# Redesigning a nanobody against a HutD-family protein

The starting design is a nanobody of 112 residues that sits along a stretch of strand and loop on its target, a HutD-family protein from Alphaproteobacteria. Structures and binding effects alike are predictions from modelled interfaces, with nothing measured.

Target sequence: MSGLLLRAADRAWTAWKNGGGETATVALFPEGAGLSDFDWRVSIARVDGDGPFSAFPGIDRTLTVLSGGSMALNGHVLTPDSAPFAFDGGEAVQAVVSGGPVHDLNVMTRRGRFTHSVARVRGPVALGGVPAVRLLLALDSGYRGLGVWDALLVGPEEVATVTGDGAGLLVVISGV

Starting nanobody: EVQLVESGGGLVQAGGSLRLSCVASGITSSLNGAAWYRQPPGNERDWVATILFNVPFYADSVKGRFTVSRDNAKNTLYLQMNSLEPEDTATYYCWDQDRQIWGQGTLVTVSS

Here is the predicted structure of the unmutated complex.
């Protein structure tokens, strides 16, 4: 397996000031960027209860529920079975959590610099043949060499194959 | 721009066969990773088969009955479906892993 393996067990989680959840960065660009100057960022959050999301002006965002109960974003209900949900990161969003805490994957790209797509996938994945950053997040233990929420990050000039009958989220990030 | 167009769906009796095609347009390179999914009426989209380069992989429910293949010269992905069962009734979608694009789907109805 080529590419960069990003293990779930290695992630650093940062609690929110309000105590309503925590976030871990999976990957970001450029290295060392903060919340105000990243070009793209992939993160996992645990959301414990209702509340507003931080707004990110100029950011396109896609949120996918990974586990837990349900979360409604301005009334749009998401569960672990829902498709990835794309929205303008700069808009005001009120989240309502039901049925226990939710973990979600966030993919954010700076409008005008990068675009992204997120798809649920099953079975083997080949990553290559296009000038884009690719990230596969494992949702179960069915992928060879990946545990739950491990990720494989593949650069634009790399090719990788992940085998096994796994379920995952495939993130593609392309420069504009 | 890249588009995937599925064709070959239709009504068929149980035990019959159909061949689905997925033609990719606007692509200057081969489909290195491509898959067929299906969505039965009122149900979630489910994985059917994947081809990575030239190595096929199948969901257990279709193994031995379905064959995925490609013609790189035509940028076309195929799904040969034999011994069709009513449970195979679904809209079948082609998916390009590299570009993360879906086709519009082609409906397959298997009658008993």
């Amino acid at each position: 397996m080529s590419g960069l393996l990003l293990r779930a067990a290695d992630r650093a989680w940062t609690a929110w000031k309000n105590g309503g959840g925590e976030t871990a960065t999976v990957a970001l660009f450029p290295e060392g960027a903060g919340l105000s100057d990243f070009d793209w960022r992939v993160s996992i959050a645990r959301v414990d209860g209702d509340g507003p999301f931080s707004a990110f002006p100029g950011i396109d965002r896609t949120l996918t529920v990974l586990s837990g109960g349900s979360m409604a974003l301005n009334g749009h209900v998401l569960t672990p079975d829902s498709a990835p949900f794309a929205f303008d990161g700069g808009e005001a969003v009120q989240a309502v959590v039901s049925g226990g805490p939710v973990h979600d994957l966030n993919v954010m790209t700076r409008r005008g610099r990068f675009t992204h797509s997120v798809a649920r996938v099953r079975g083997p994945v080949a990553l290559g043949g296009v000038p884009a950053v690719r990230l596969l997040l494992a949702l179960d233990s069915g992928y060879r060499g990946l545990g739950v929420w491990d990720a494989l990050l593949v650069g634009p000039e790399e090719v990788a194959t992940v085998t096994g009958d796994g379920a995952g989220l495939l993130v593609v990030i392309s420069g504009v | 721009e890249v588009q995937l167009v599925e064709s070959g769906g239709g009504l068929v009796q149980a035990g019959g066969s159909l061949r689905l095609s997925c033609v990719a347009s606007g692509i200057t390179s081969s489909l290195n990773g491509a898959a067929w999914y299906r969505q039965p009426p009122g149900n979630e989209r489910d994985w059917v088969a994947t081809i990575l380069f030239n190595v096929p992989f199948y969901a257990d429910s279709v193994k031995g009955r379905f064959t995925v293949s490609r013609d790189n010269a035509k940028n076309t992905l195929y799904l040969q479906m034999n011994s069709l069962e009513p449970e195979d009734t679904a809209t079948y979608y082609c998916w390009d892993q590299d570009r993360q694009i879906w086709g519009q789907g082609t409906l397959v109805t298997v009658s008993s």

Numbering runs sequentially along each chain, without an antibody scheme. In the nanobody's framework, Y37, D46 and W47 meet target R122. In CDR2, T50, L52 and F57 gather around target P124. In CDR3, W95 rests on target V121, while Q97 and Q100 hydrogen-bond to the target's backbone.

Each variant is made from the working design, the best so far, and compared with it. Replacements always refer to the nanobody.

## D98->Q

What happens when CDR3 loses a negative charge through D98->Q? The variant is predicted to bind more weakly. D98 lies against target V130, a contact that offers no obvious reason to need an acid. The glutamine variant has no reliable placement, so the cause stays open and D98 remains.

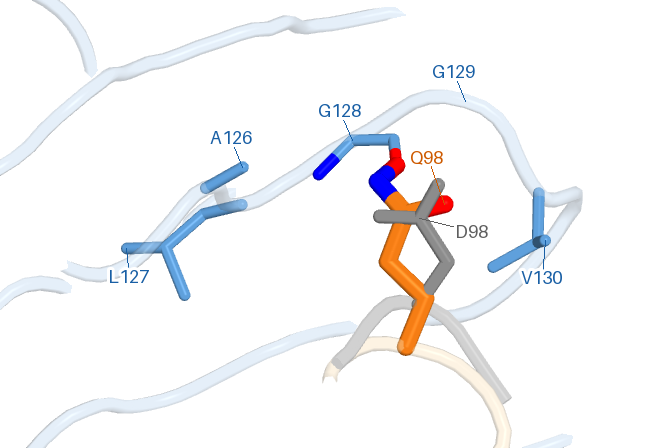
D98->Q near target L127 and V130, with the old side chain gray, the new one orange and target residues blue. Throughout, dashed lines are the polar contacts of just the one model drawn; the description keeps to bonds found in a majority of the models.

## L52->F

How does an aromatic ring fare in CDR2, with L52->F? It is predicted to impair binding. Leucine fits against target P124, V125 and A126, whereas the variant cannot be positioned with confidence. Phenylalanine may be too bulky here, and it is dropped.

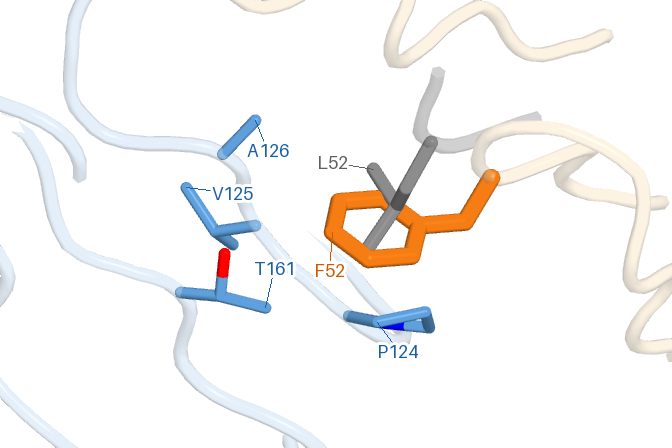
L52->F beside target P124, V125 and A126.

## L52->N

What about a polar side chain, L52->N? This is a poorer predicted binder, again with an uncertain pose. Asparagine's amide may be a poor match for the nonpolar target residues that leucine covers. The starting design stands.

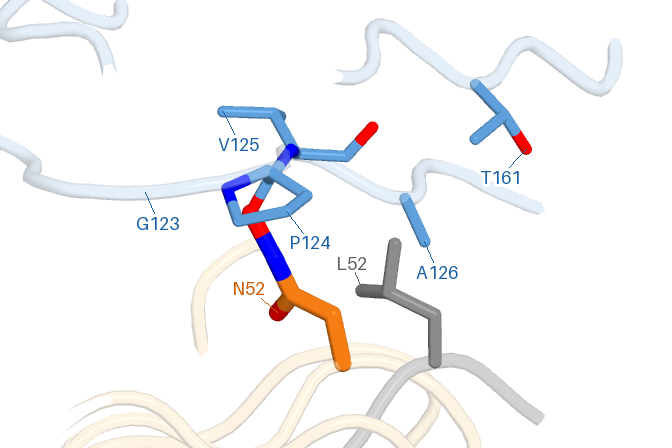
L52->N with target P124, V125 and A126.

## N32->Y/V55->E

What comes of pairing N32->Y in CDR1 with V55->E in CDR2? Together they are predicted to improve binding, and the variant becomes the working design.

N32 only grazes target A126, G128 and G129, while tyrosine lies against A126 and G128. A flat ring plausibly suits the backbone that glycine leaves exposed. Neither valine nor glutamate at 55 keeps a steady contact. Elsewhere, nanobody D98 gains target L127, and Q100 loses its hydrogen bond to target A119. Neither replacement is tested alone, so the credit belongs to the pair.

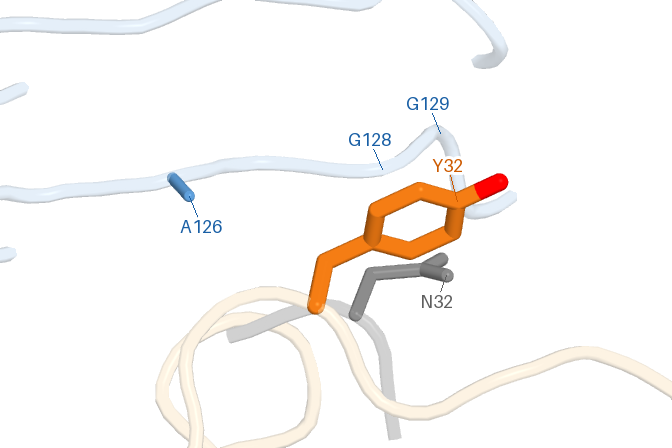
N32->Y alongside target A126, G128 and G129.

## Q100->S

What does shortening a CDR3 side chain with Q100->S do? It is predicted to weaken binding sharply. Q100 hydrogen-bonds to target S117 and the backbone of L170, and touches V172. Serine is probably too short to span these strand residues, and the variant finds no dependable pose. Q100 stays.

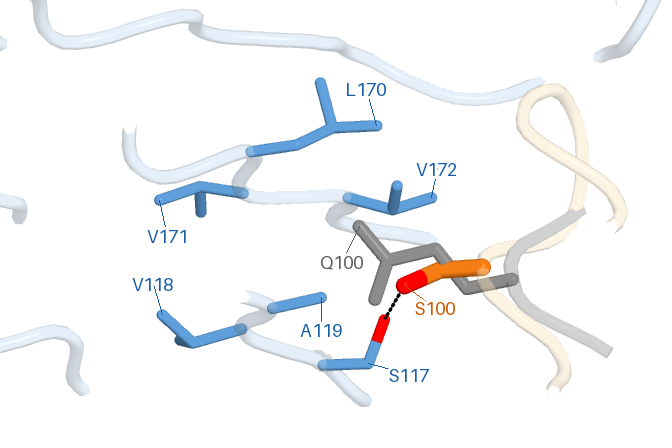
Q100->S near target S117, L170 and V172.

## R99->I

How does a hydrophobic residue do next door, in R99->I? The variant is predicted to bind more weakly and is set aside. Arginine leans on target V130, but the shorter isoleucine makes no lasting contact.

The neighbors shift too. Nanobody D98 loses target L127 and its hydrogen bond to G128, Y32 trades target A126 for G129, and Q100 regains its bond to target A119. Arginine may help hold CDR3 against the target loop.

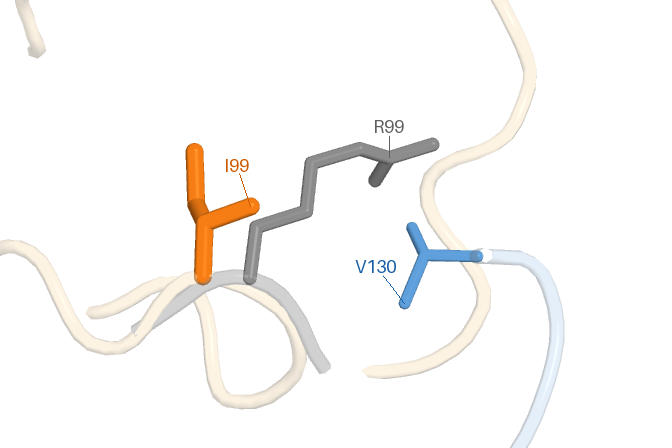
R99->I next to target V130.

## L52->F with Y32 and E55

What does L52->F do in the current working design? It gives a much poorer predicted binder. Leucine now touches target P124, A126 and T161, and the ring again leaves the pose unresolved, consistent with limited room. Leucine is retained.

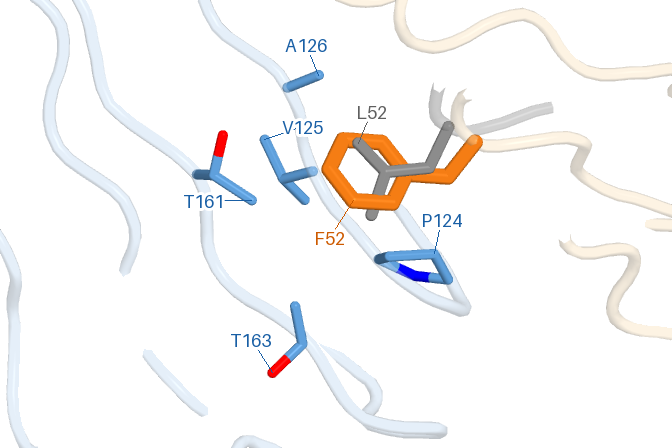
L52->F among target P124, A126 and T161.

## Q100->K

How does a long, positive side chain perform, in Q100->K? It is predicted to impair binding severely, and no clear pose emerges. Glutamine's amide can both donate and accept hydrogen bonds, while lysine only donates. Taken with serine, this suggests that target S117 and L170 call for both reach and suitable bonding groups. Glutamine is kept.

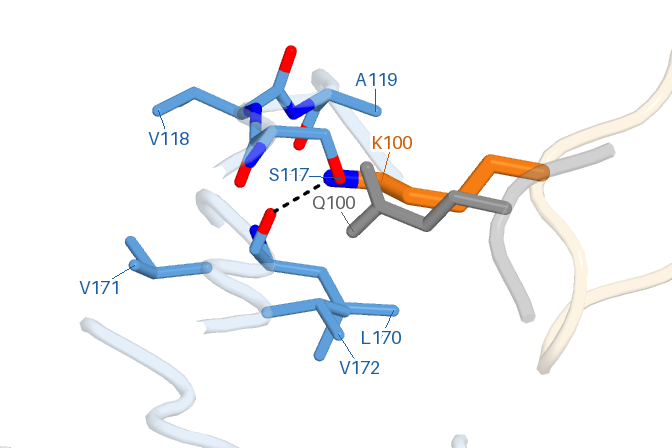
Q100->K with target S117, L170 and V172.

## W95->F

What follows from a smaller ring in CDR3, W95->F? Predicted binding is about the same. Both rings rest on target A119 and V121, although nanobody D98 loses touch with target L127. Either aromatic seems able to cover this nonpolar patch, and W95 stays.

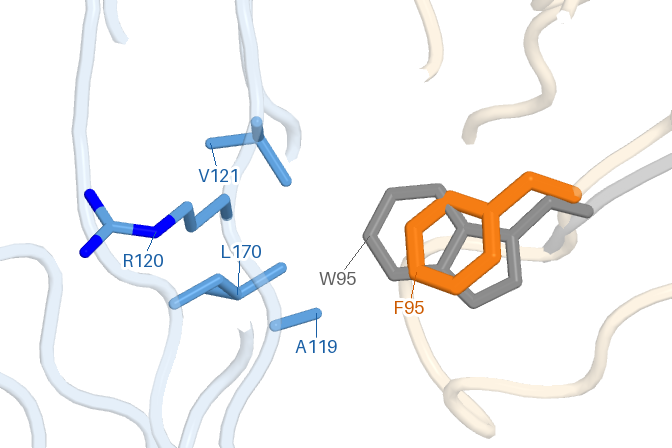
W95->F against target A119 and V121.

## D98->Q with Y32 and E55

How does D98->Q fare with these two residues in place? It is predicted to bind far more weakly. Here D98 touches target L127 and V130, hydrogen-bonds to the backbone of G128 and G129, and forms a salt bridge with R134. The variant has no trustworthy pose. Disturbing that network may be costly in this setting, and aspartate remains.

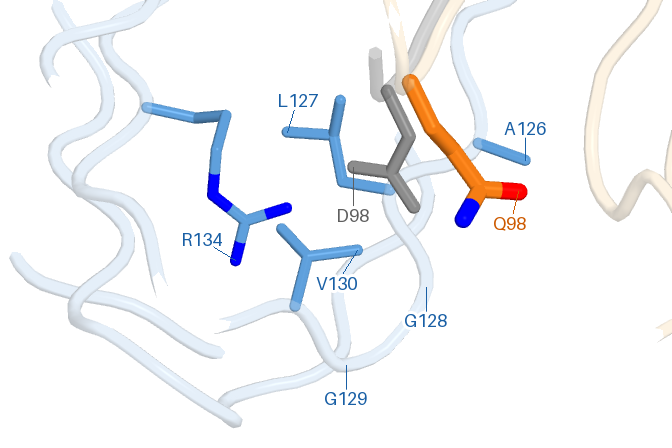
D98->Q near target G128, G129, V130 and R134.

## F53->Y

What does an added hydroxyl do in CDR2, with F53->Y? It leaves predicted binding essentially unchanged. Either ring only brushes target T161, so the hydroxyl probably has little to engage. The working design keeps F53.

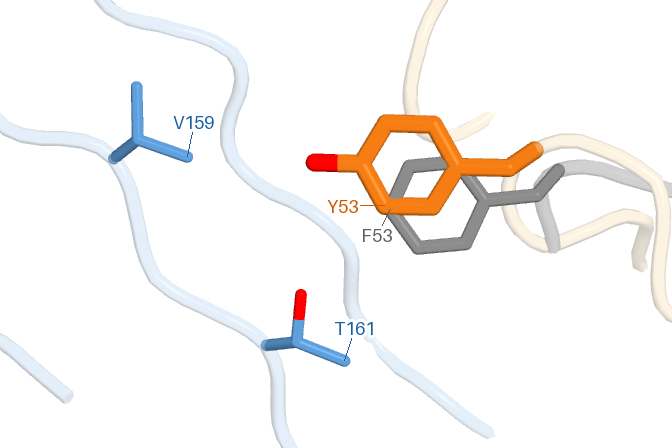
F53->Y by target V159 and T161.

## D98->R/Q100->H

What happens when CDR3 takes both D98->R and Q100->H? The pair is predicted to weaken binding greatly and is discarded, its pose undetermined. Arginine would put a positive charge near target R134, and histidine may not reproduce glutamine's bonds to target S117 and L170. Either or both could be responsible.

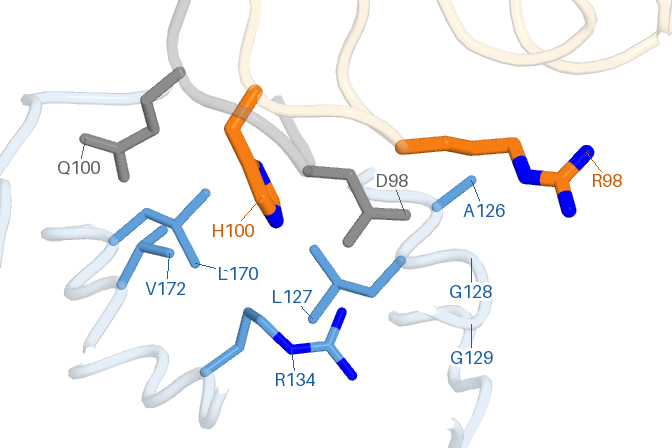
D98->R/Q100->H with target G128, R134, L170 and V172.

## L52->T

How does a short, branched side chain fare, in L52->T? The variant is predicted to bind much more tightly and becomes the working design. Threonine keeps target P124 and A126 and exchanges T161 for V125.

Around it, nanobody Y37 and T50 gain hydrogen bonds to the backbone of target R120 and R122, respectively. Nanobody E55 reaches target P124, while W47 leaves target G123. Threonine's compact shape may let the surfaces settle together, with its methyl group supplying nonpolar contact that asparagine cannot.

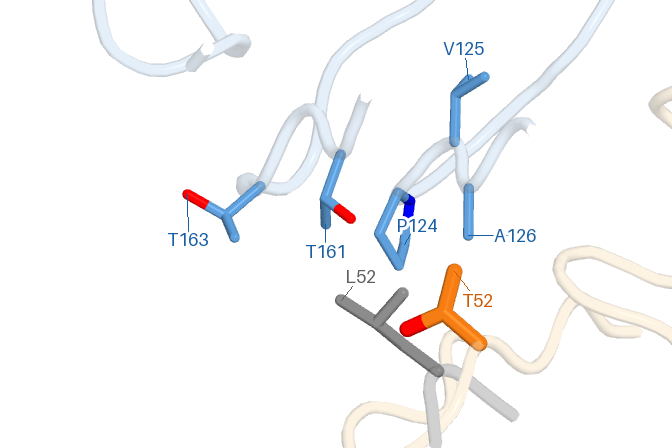
L52->T against target P124, V125 and A126.

## G33->T

What does adding a side chain in CDR1 do, with G33->T? It is predicted to impair binding heavily. G33 makes a backbone-to-backbone hydrogen bond with target A126, and the variant has no well-defined placement. So close an approach may leave room only for glycine, which stays.

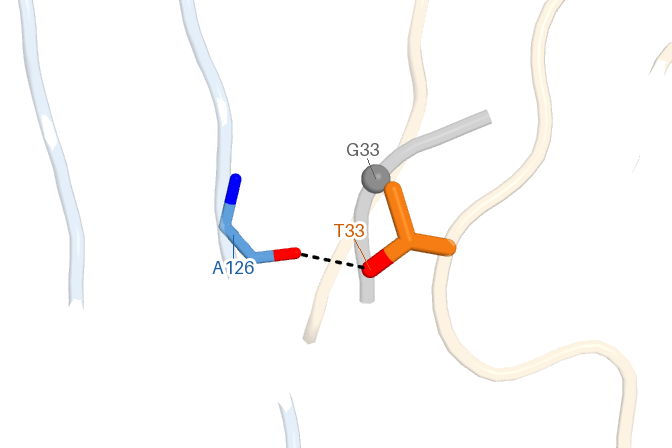
G33->T beside target A126.

## G33->W/D98->F

How do two aromatic replacements, G33->W/D98->F, work out? They make a far poorer predicted binder that cannot be placed reliably. Tryptophan could crowd the backbone bond to target A126, and phenylalanine cannot make aspartate's polar links to target G128 and R134. Their effects cannot be separated, and neither is kept.

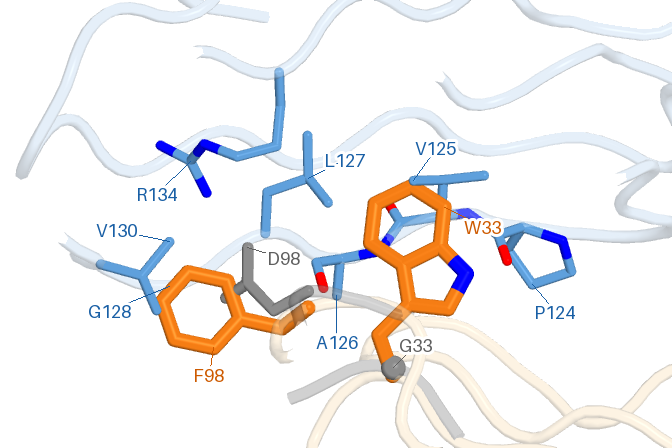
G33->W/D98->F laid onto the earlier design's pose, with target A126, G128 and R134.

## T52->Y/E55->T

What is the effect of T52->Y/E55->T in CDR2? The variant is predicted to bind much more weakly, with an unsettled pose, and is dropped. T52 fits against target P124, V125 and A126, and E55 touches P124. Crowding by tyrosine would agree with the phenylalanine results, but the shorter residue at 55 may also contribute.

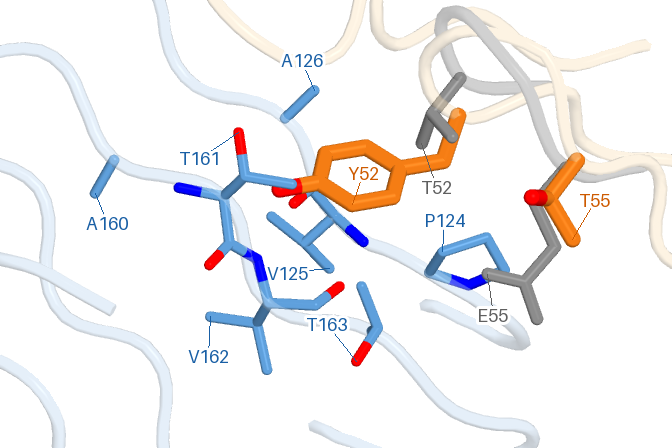
T52->Y/E55->T laid onto the earlier design's pose, with target P124, V125, A126 and T163.

## D98->Q with Y32, T52 and E55

What does D98->Q do with threonine at 52? It is predicted to strengthen binding and is carried forward. Glutamine preserves aspartate's contacts with target L127, G128 and V130, including the hydrogen bond to G128's backbone. The salt bridge to target R134 becomes a hydrogen bond. Nanobody E55 gains target T163 and Q100 gains target A119, while Y37 loses its bond to target R120.

Only L52->T separates this background from the previous test of D98->Q. Threonine may seat the nanobody so that the longer glutamine fits, though the contacts do not establish this.

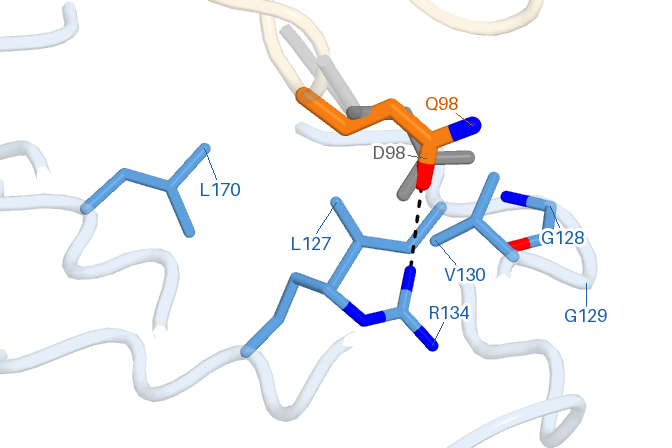
D98->Q with target L127, G128, V130 and R134.

## The resulting design

The best design carries N32->Y/L52->T/V55->E/D98->Q. It is predicted to bind far more tightly than the start, and its interface is modelled with confidence.

Final nanobody: EVQLVESGGGLVQAGGSLRLSCVASGITSSLYGAAWYRQPPGNERDWVATITFNEPFYADSVKGRFTVSRDNAKNTLYLQMNSLEPEDTATYYCWDQQRQIWGQGTLVTVSS

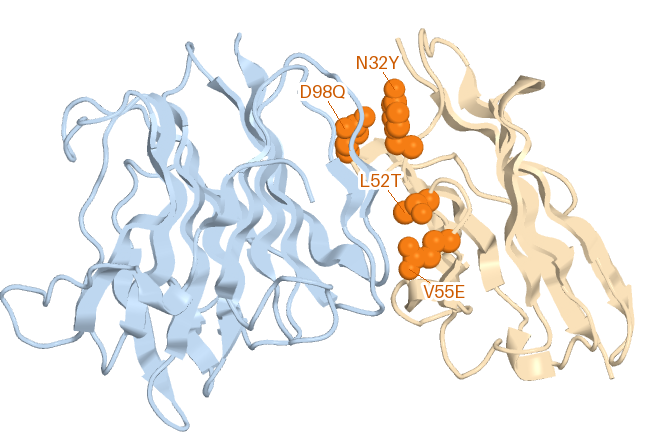
The whole final complex, with the target pale blue, the nanobody pale orange and side chains that differ from the start as orange spheres.

## What this target wants

The predictions favor a close fit along target P124 to A126, where nanobody G33 and Q97 bond to the backbone and a compact threonine sits at 52. Nanobody W47, T50 and F57 cover the adjoining R122 to P124, although these and Q97 are never varied. Y32 and E55 are favored as a pair.

In CDR3, the predictions favor tryptophan or phenylalanine at 95 over target A119 and V121, arginine over isoleucine at 99, and glutamine at 100 to link target S117 and L170. Position 98 suits a polar residue that can bond to target G128 and R134: glutamine with T52, but aspartate with L52.

They disfavor added bulk at 33, aromatic rings or asparagine at 52, and serine or lysine at 100. As position 98 shows, a replacement's predicted effect can reverse once another part of the interface changes.